Side-chain swaps in a minibinder against a Pseudomonadota thioesterase domain

The surface covered by the binder was made up of a strand, two loops and the start of a helix on a thioesterase domain-containing protein from Pseudomonadota. The binder was a helical protein of 75 residues. Every statement about binding here rests on a computed assessment of a modelled structure, and nothing was measured.

Target sequence: MVNAHFRHAIRIYWEDTDAGGIVFYGNYLKFMERARTEWLSSLGFEQEGMRHSGEGMFVVADTQMRFIKPARLDDRLTVTVSVINVGRSSVSFAQDVWRGATLLTQGQVRIGWVQSQPGQEDLKPGRIPARILSVLPTPIPTSGA

Starting binder: SSPIEIRLKAIIAAVQSGKLSKKEKEEALDELFVAANQFGFEFPLKKNPSPEERKERADVMELYLEGLALYKANQ

At the start, the binder's second helix lay across the target's Ile22 to Tyr25 and Thr63 to Pro70. Asp30 on that helix and Tyr71 on the third both reached the target's Arg72. Each round changed the binder and compared the result with the baseline, the best design up to that point.

Round 1 swapped phenylalanine 41 to serine and arginine 57 to glutamine. Phe41, on the second helix, had rested against the target's Tyr25, Thr63, Gln64, Met65 and Phe67, while Arg57, on the third, had no lasting contact. Predicted affinity fell sharply, and the model could not place the binder reliably. Removing a large ring from a mostly nonpolar patch was the likelier cause, though the swaps were not separated.

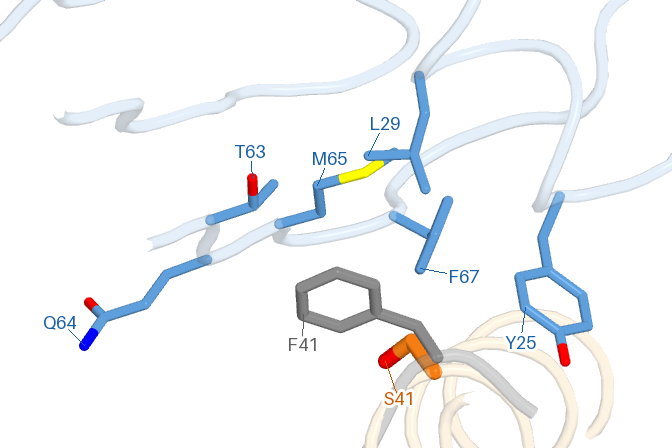
Phenylalanine 41 to serine near the target's Tyr25, Met65 and Phe67, with the old side chain gray, the new one orange and target residues blue. Dashes in these pictures mark polar contacts in a single prediction; the description keeps to bonds found in a majority of the models.

Round 2 tried proline 44 to lysine with arginine 57 to isoleucine. Pro44, on the second helix, had only grazed the target's Tyr25, and Arg57 had no partner there. This design was predicted to bind more tightly and became the baseline. Lys44 lay against Tyr25, while Ile57 stayed clear of the target. Elsewhere, the binder's Glu26, Met61 and Tyr71 gained contacts with the target's Arg72, Phe24 and Ile22, respectively. Lysine's long carbon chain may have covered the Tyr25 ring better, but the credit belonged to the pair.

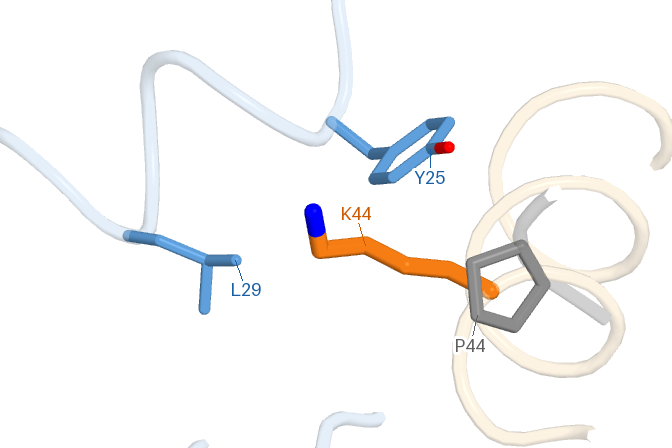
Proline 44 to lysine, with the target's Tyr25 and Leu29.

Round 3 combined phenylalanine 33 to tyrosine and glycine 40 to tryptophan, both on the second helix. Phe33 had touched the target's Ile22 and Pro70, and the backbone of Gly40 had hydrogen-bonded to its Tyr25. The result was a large predicted loss, with no dependable binding position. Either a hydroxyl against nonpolar residues or a bulky ring in place of glycine could have been responsible.

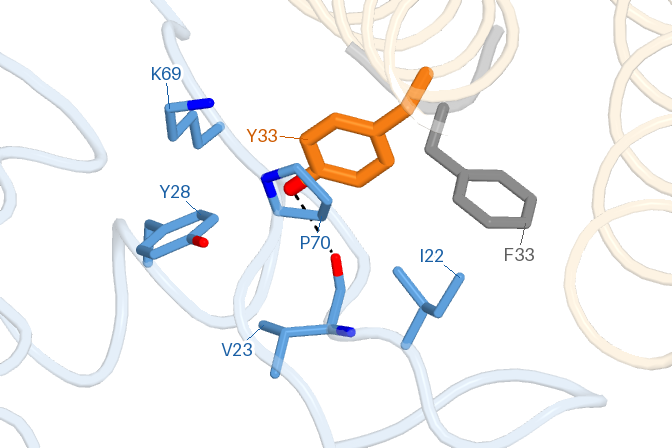
Phenylalanine 33 to tyrosine, with the target's Ile22, Val23 and Pro70.

In round 4, phenylalanine 41 to serine came with lysine 44 to arginine. Both old residues had touched the target's Tyr25, and Phe41 also met its Leu29 and the strand from Thr63 to Phe67. The design was predicted to bind far more weakly, and its placement was uncertain. Suspicion fell on the serine shared with round 1, leaving arginine's own effect unknown.

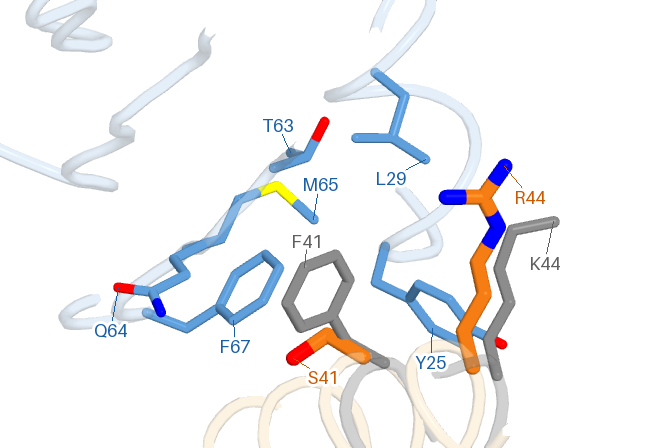
Phenylalanine 41 to serine and lysine 44 to arginine, with the target's Tyr25, Leu29 and Phe67.

Round 5 made a single swap in that patch between helix and strand, phenylalanine 41 to glutamine. Predicted affinity again decreased steeply, and no convincing complex emerged. This time the loss belonged to position 41 alone. Glutamine is longer than serine, but its polar amide was probably a poor partner for the target's Tyr25, Met65 and Phe67.

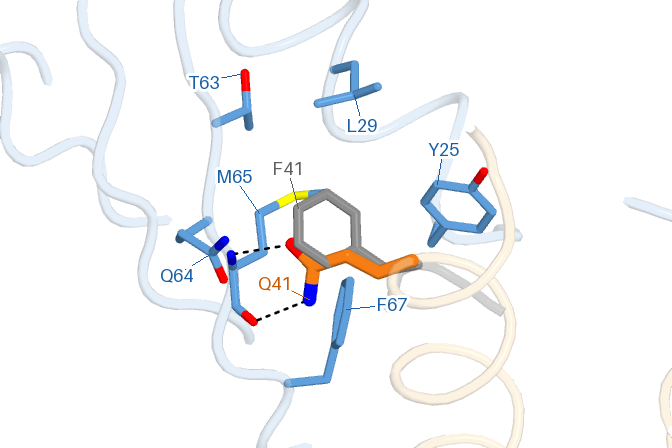
Phenylalanine 41 to glutamine, with the target's Tyr25, Met65 and Phe67.

Round 6 paired phenylalanine 33 to valine with tyrosine 71 to arginine. Both rings had leaned on the target's Ile22, and Tyr71 had hydrogen-bonded to its Arg72. Binding was predicted to be much worse, with no trustworthy arrangement of the chains. Valine may have left Ile22 uncovered, and the new arginine may have been repelled by Arg72.

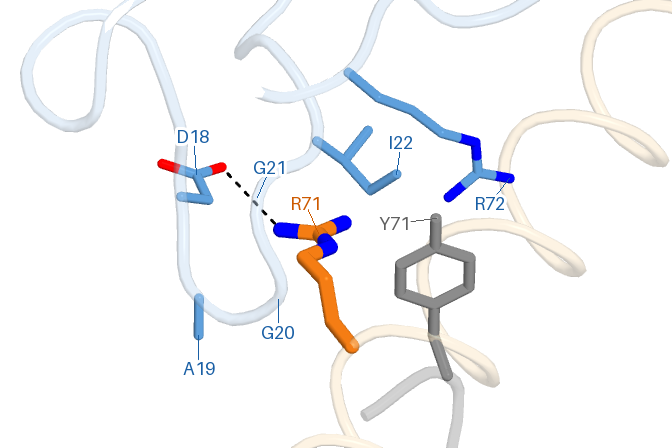
Tyrosine 71 to arginine, with the target's Gly20, Ile22 and Arg72.

Round 7 swapped valine 34 to leucine and tyrosine 71 to phenylalanine. Val34, on the second helix, had nestled against the target's Phe67, Ile68 and Lys69, while Tyr71 bridged its Ile22 and Arg72. A large predicted loss followed, and the binder's position was left in doubt. Leucine could have crowded a snug site, and phenylalanine lacks the hydroxyl for a hydrogen bond to Arg72. Neither swap was tried alone.

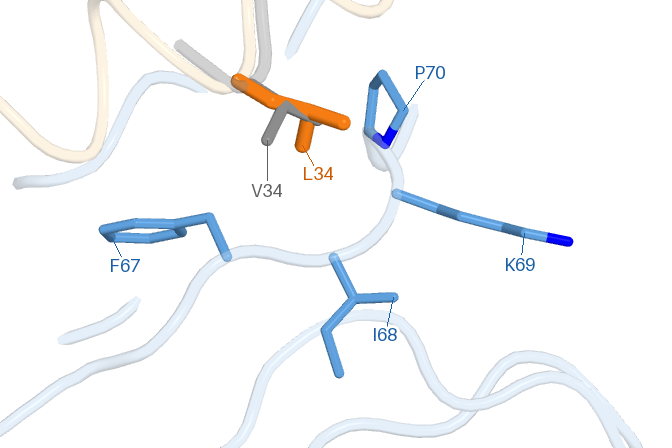
Valine 34 to leucine, with the target's Phe67, Ile68 and Lys69.

The swap in round 8 was glutamine 38 to isoleucine. From the second helix, Gln38 had hydrogen-bonded to the backbone of the target's Met65 and Phe67 and touched the Phe67 side chain. The variant was predicted to bind far worse and could not be docked with confidence. An exposed strand edge offers backbone groups that need polar partners, which an amide can supply and isoleucine cannot, and this probably explained the loss.

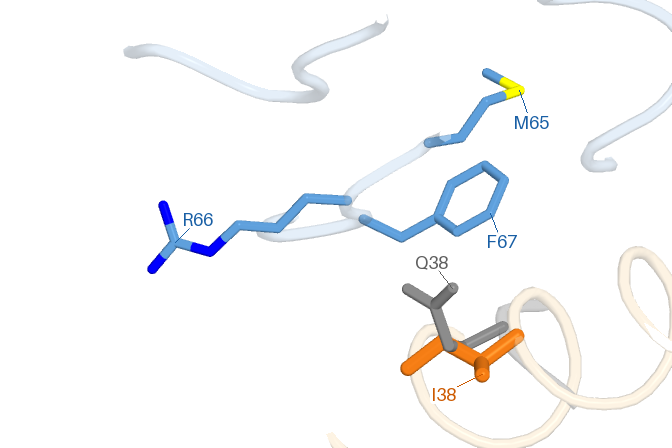
Glutamine 38 to isoleucine, with the target's Met65, Arg66 and Phe67.

Round 9 took phenylalanine 41 to tryptophan, replacing the ring that sat between the target's Tyr25, Leu29 and strand. Predicted affinity decreased, though less than with glutamine. Trp41 kept most contacts but missed the target's Gln64, and the salt bridge from the binder's Glu26 to the target's Arg72 disappeared. The larger ring seemed to offer suitable chemistry in a less suitable shape.

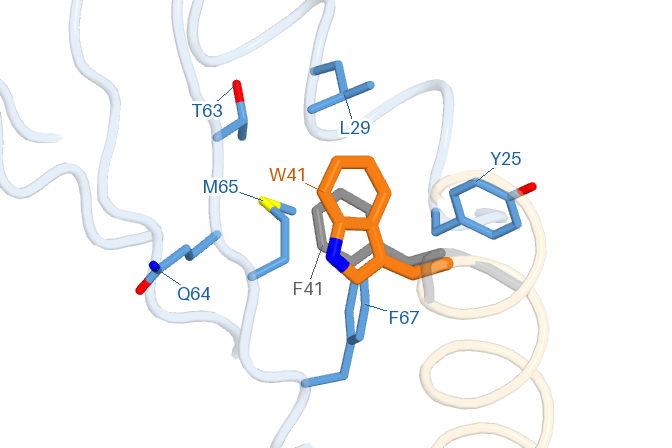
Phenylalanine 41 to tryptophan, with the target's Tyr25, Gln64 and Phe67.

Round 10 changed asparagine 37 to tyrosine on the second helix. Asn37 had hydrogen-bonded to the backbone of the target's Val23 and Tyr25 while lying against Phe24, Tyr25 and Phe67. The design was predicted to bind much more weakly. Tyr37 kept those packing contacts and the bond to Val23 but lost the bond to Tyr25, and the binder's Met61 came off the target's Phe24. A compact amide could apparently satisfy both backbone sites where a long ring could not.

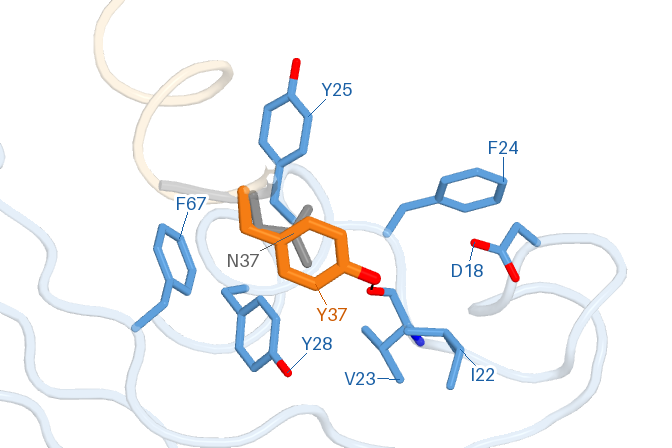
Asparagine 37 to tyrosine, with the target's Val23, Phe24, Tyr25 and Phe67.

Round 11 swapped leucine 65 to lysine, at a third-helix position with no persistent target contact. Predicted affinity increased, and the design became the baseline. Lys65 made no contact either, and the binder's Phe33 slipped off the target's Pro70. The contacts did not explain the gain.

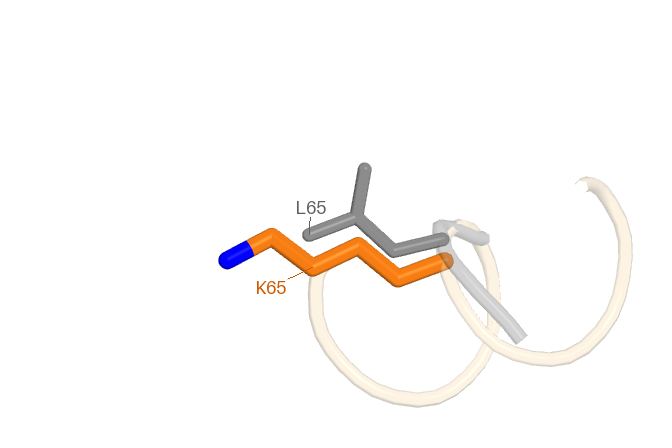
Leucine 65 to lysine, with no target residue near enough to draw.

Round 12 brought together glycine 40 to leucine and glutamate 62 to alanine. Gly40 had offered its backbone hydrogen bond to the target's Tyr25, and Glu62, on the third helix, had not engaged the target. Predicted binding was essentially unchanged, so the baseline stayed. Leu40 traded the hydrogen bond for packing against the target's Phe24 and Tyr25, and Ala62 touched nothing on the target. The effects may have been small or may have cancelled.

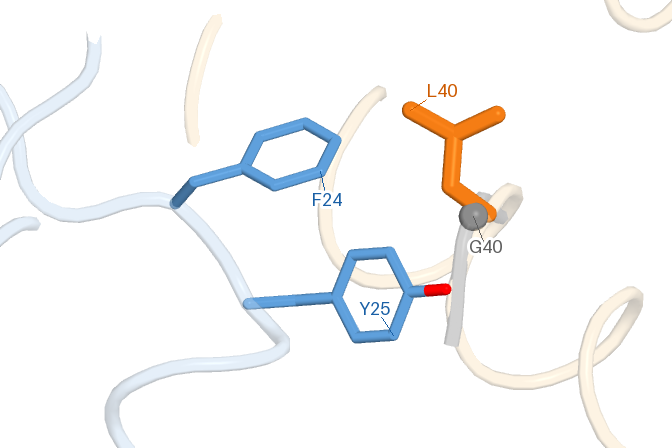
Glycine 40 to leucine, with the target's Phe24 and Tyr25.

Round 13 joined isoleucine 57 to arginine, which restored the starting residue, with glutamate 62 to alanine. Neither old side chain had held on to the target. The pair gave a predicted gain and was carried forward. The new residues also stayed off the target, and the binder's Phe41 lost touch with the target's Leu29, so the interface offered no explanation. As in round 11, the binder had become more positively charged, although its own folding could equally have mattered.

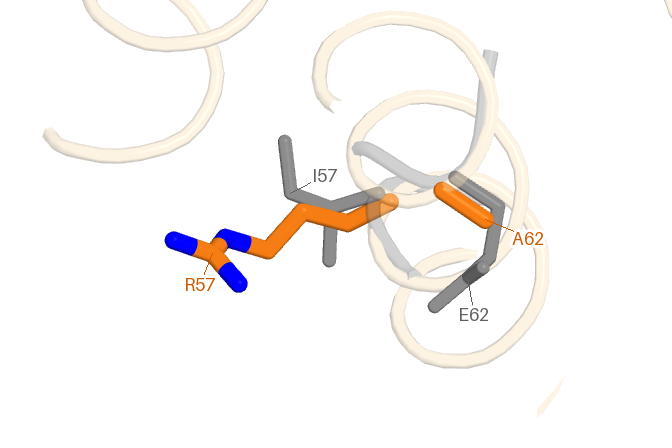
Isoleucine 57 to arginine and glutamate 62 to alanine, with no target residue near enough to draw.

Round 14 tested phenylalanine 33 to leucine, where the ring by then touched only the target's Ile22. Predicted affinity dropped a long way. Yet Leu33 reached both Ile22 and Pro70, and the binder's Glu26, Val34 and Tyr71 gained contacts around the target's Pro70 and Arg72. Only the packing of the binder's Tyr64 against the target's Asp18 was lost. The contacts alone did not account for so large a decrease, but the flat ring may have set the helices in a position that leucine could not maintain.

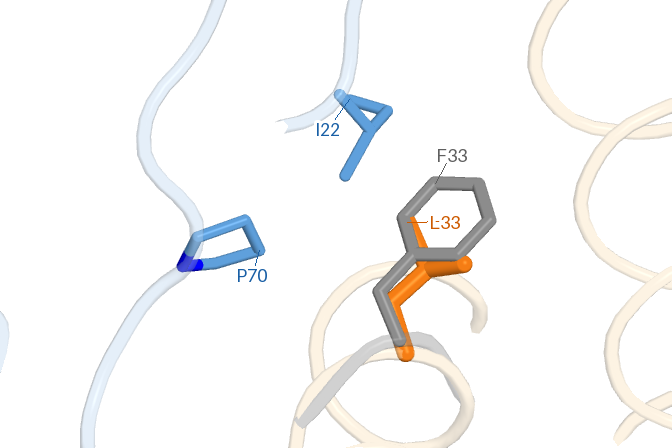
Phenylalanine 33 to leucine, with the target's Ile22 and Pro70.

In round 15 the swap was phenylalanine 41 to methionine, at the ring spanning the target's Tyr25 and strand. The design was predicted to bind worse. Met41 held the target's Tyr25, Met65 and Phe67 and picked up Leu29, but let go of Thr63 and Gln64. Like tryptophan, it fared better than the polar replacements, suggesting that the site needed nonpolar bulk and that phenylalanine's shape fitted best.

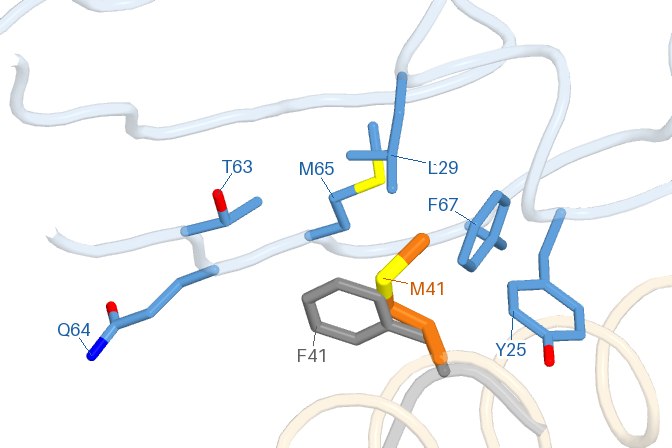
Phenylalanine 41 to methionine, with the target's Tyr25, Thr63, Gln64 and Met65.

Round 16 made glycine 40 to leucine alone, again at the residue whose backbone bonded to the target's Tyr25. The model predicted tighter binding, and this became the baseline. Leu40 gave up that bond and lay against the target's Phe24 and Tyr25, plausibly burying more aromatic surface while favoring the helix more than glycine does. The design differed from that of round 12 only in having Arg57 instead of Ile57, so the binder's arginine appeared to help even without touching the target.

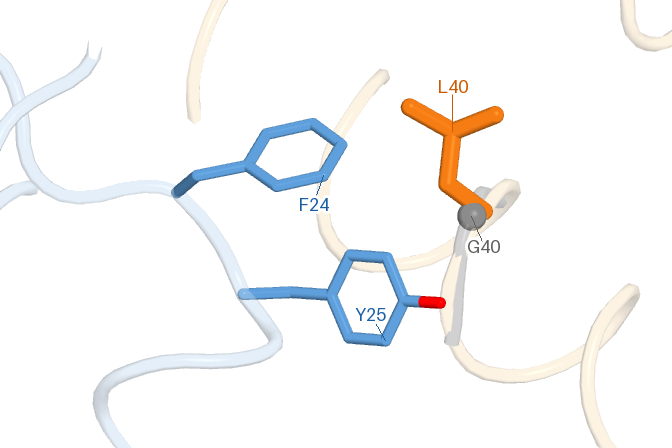
Glycine 40 to leucine, beside the target's Phe24 and Tyr25.

Round 17 exchanged tyrosine 71 to histidine, at the ring that touched the target's Ile22 and hydrogen-bonded to its Arg72. Predicted affinity held about level, and tyrosine was retained. His71 preserved both interactions, although the binder's Lys72 left the target's Gly20. A ring able to accept a hydrogen bond seemed sufficient here.

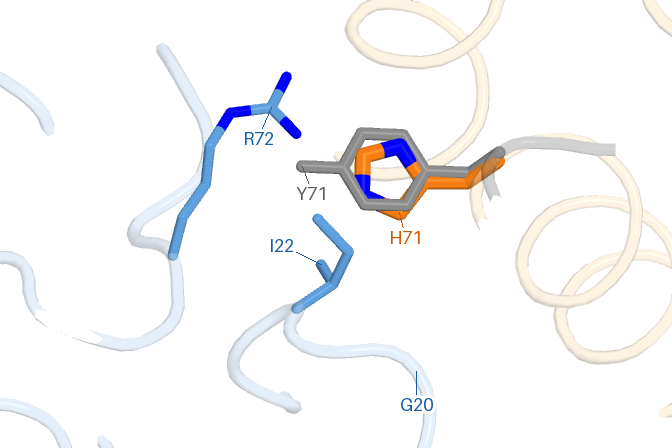
Tyrosine 71 to histidine, with the target's Gly20, Ile22 and Arg72.

Round 18 swapped leucine 68 to lysine on the third helix, where the leucine had rested on the target's Asp18 and Ile22. This was a predicted loss. Lys68 hydrogen-bonded to the Asp18 backbone but gave up both packing contacts and formed no salt bridge. An exposed hydrogen bond was probably poor compensation for uncovering Ile22.

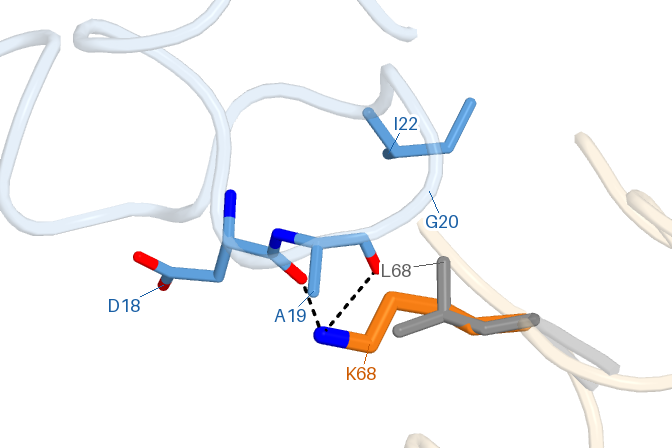
Leucine 68 to lysine, with the target's Asp18 and Ile22.

Round 19 tried phenylalanine 33 to tyrosine by itself, at the ring lying on the target's Ile22. The design was predicted to bind far more weakly. Tyr33 added contacts with the target's Lys69 and Pro70 and hydrogen-bonded to the Val23 backbone, while the binder's Phe41 regained the target's Leu29. However, the binder's Asn37 lost its own bond to Val23 and its contact with Phe24, and the binder's Val34 left Lys69. The hydroxyl appeared to compete with Asn37, which could also have contributed to the loss in round 3.

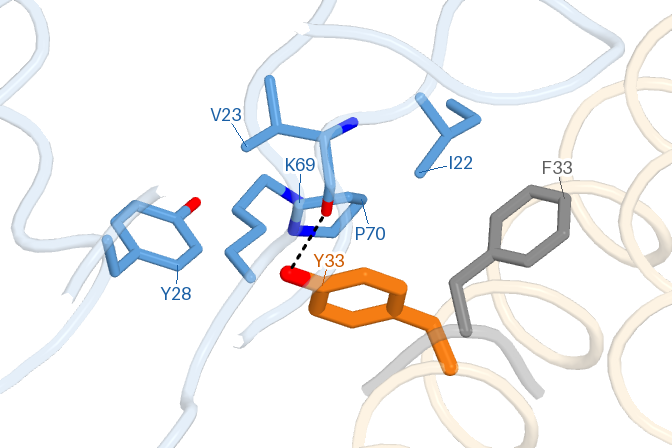
Phenylalanine 33 to tyrosine, with the target's Ile22, Val23, Lys69 and Pro70.

The best design overall came from round 16. It carried glycine 40 to leucine, proline 44 to lysine, glutamate 62 to alanine and leucine 65 to lysine, with arginine back at position 57. It was predicted to bind far better than the starting binder, and its interface was modelled with confidence.

Final binder: SSPIEIRLKAIIAAVQSGKLSKKEKEEALDELFVAANQFLFEFKLKKNPSPEERKERADVMALYKEGLALYKANQ

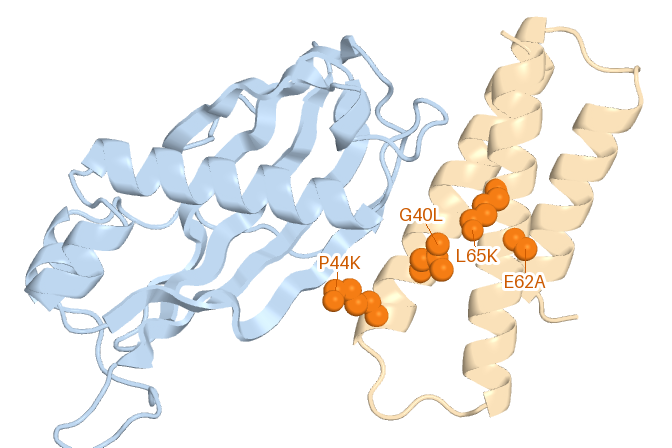
The whole final complex, with the target pale blue, the binder pale orange and the side chains that differ from the start as orange spheres.

On the binder's second helix, the predictions favored phenylalanine at position 41, between the target's Tyr25 and strand, and at 33, over its Ile22. Between these they favored amides, Asn37 and Gln38, bonded to the target's backbone. Leu40 and Lys44 added cover on the target's aromatic rings, though the lysine's benefit was never isolated. Val34 and the Asp30 salt bridge to the target's Arg72 persisted without being tested alone.

On the third helix, the predictions favored leucine at 68 against the target's Ile22, and tyrosine or histidine at 71 beside its Arg72. Away from the interface, Arg57, Ala62 and Lys65 accompanied predicted gains for unclear reasons. The changes to avoid were polar residues at 41 or lysine at 68, even close substitutes for Phe33, and swaps that broke the backbone hydrogen bonds of Asn37 or Gln38, whatever contacts they added in return.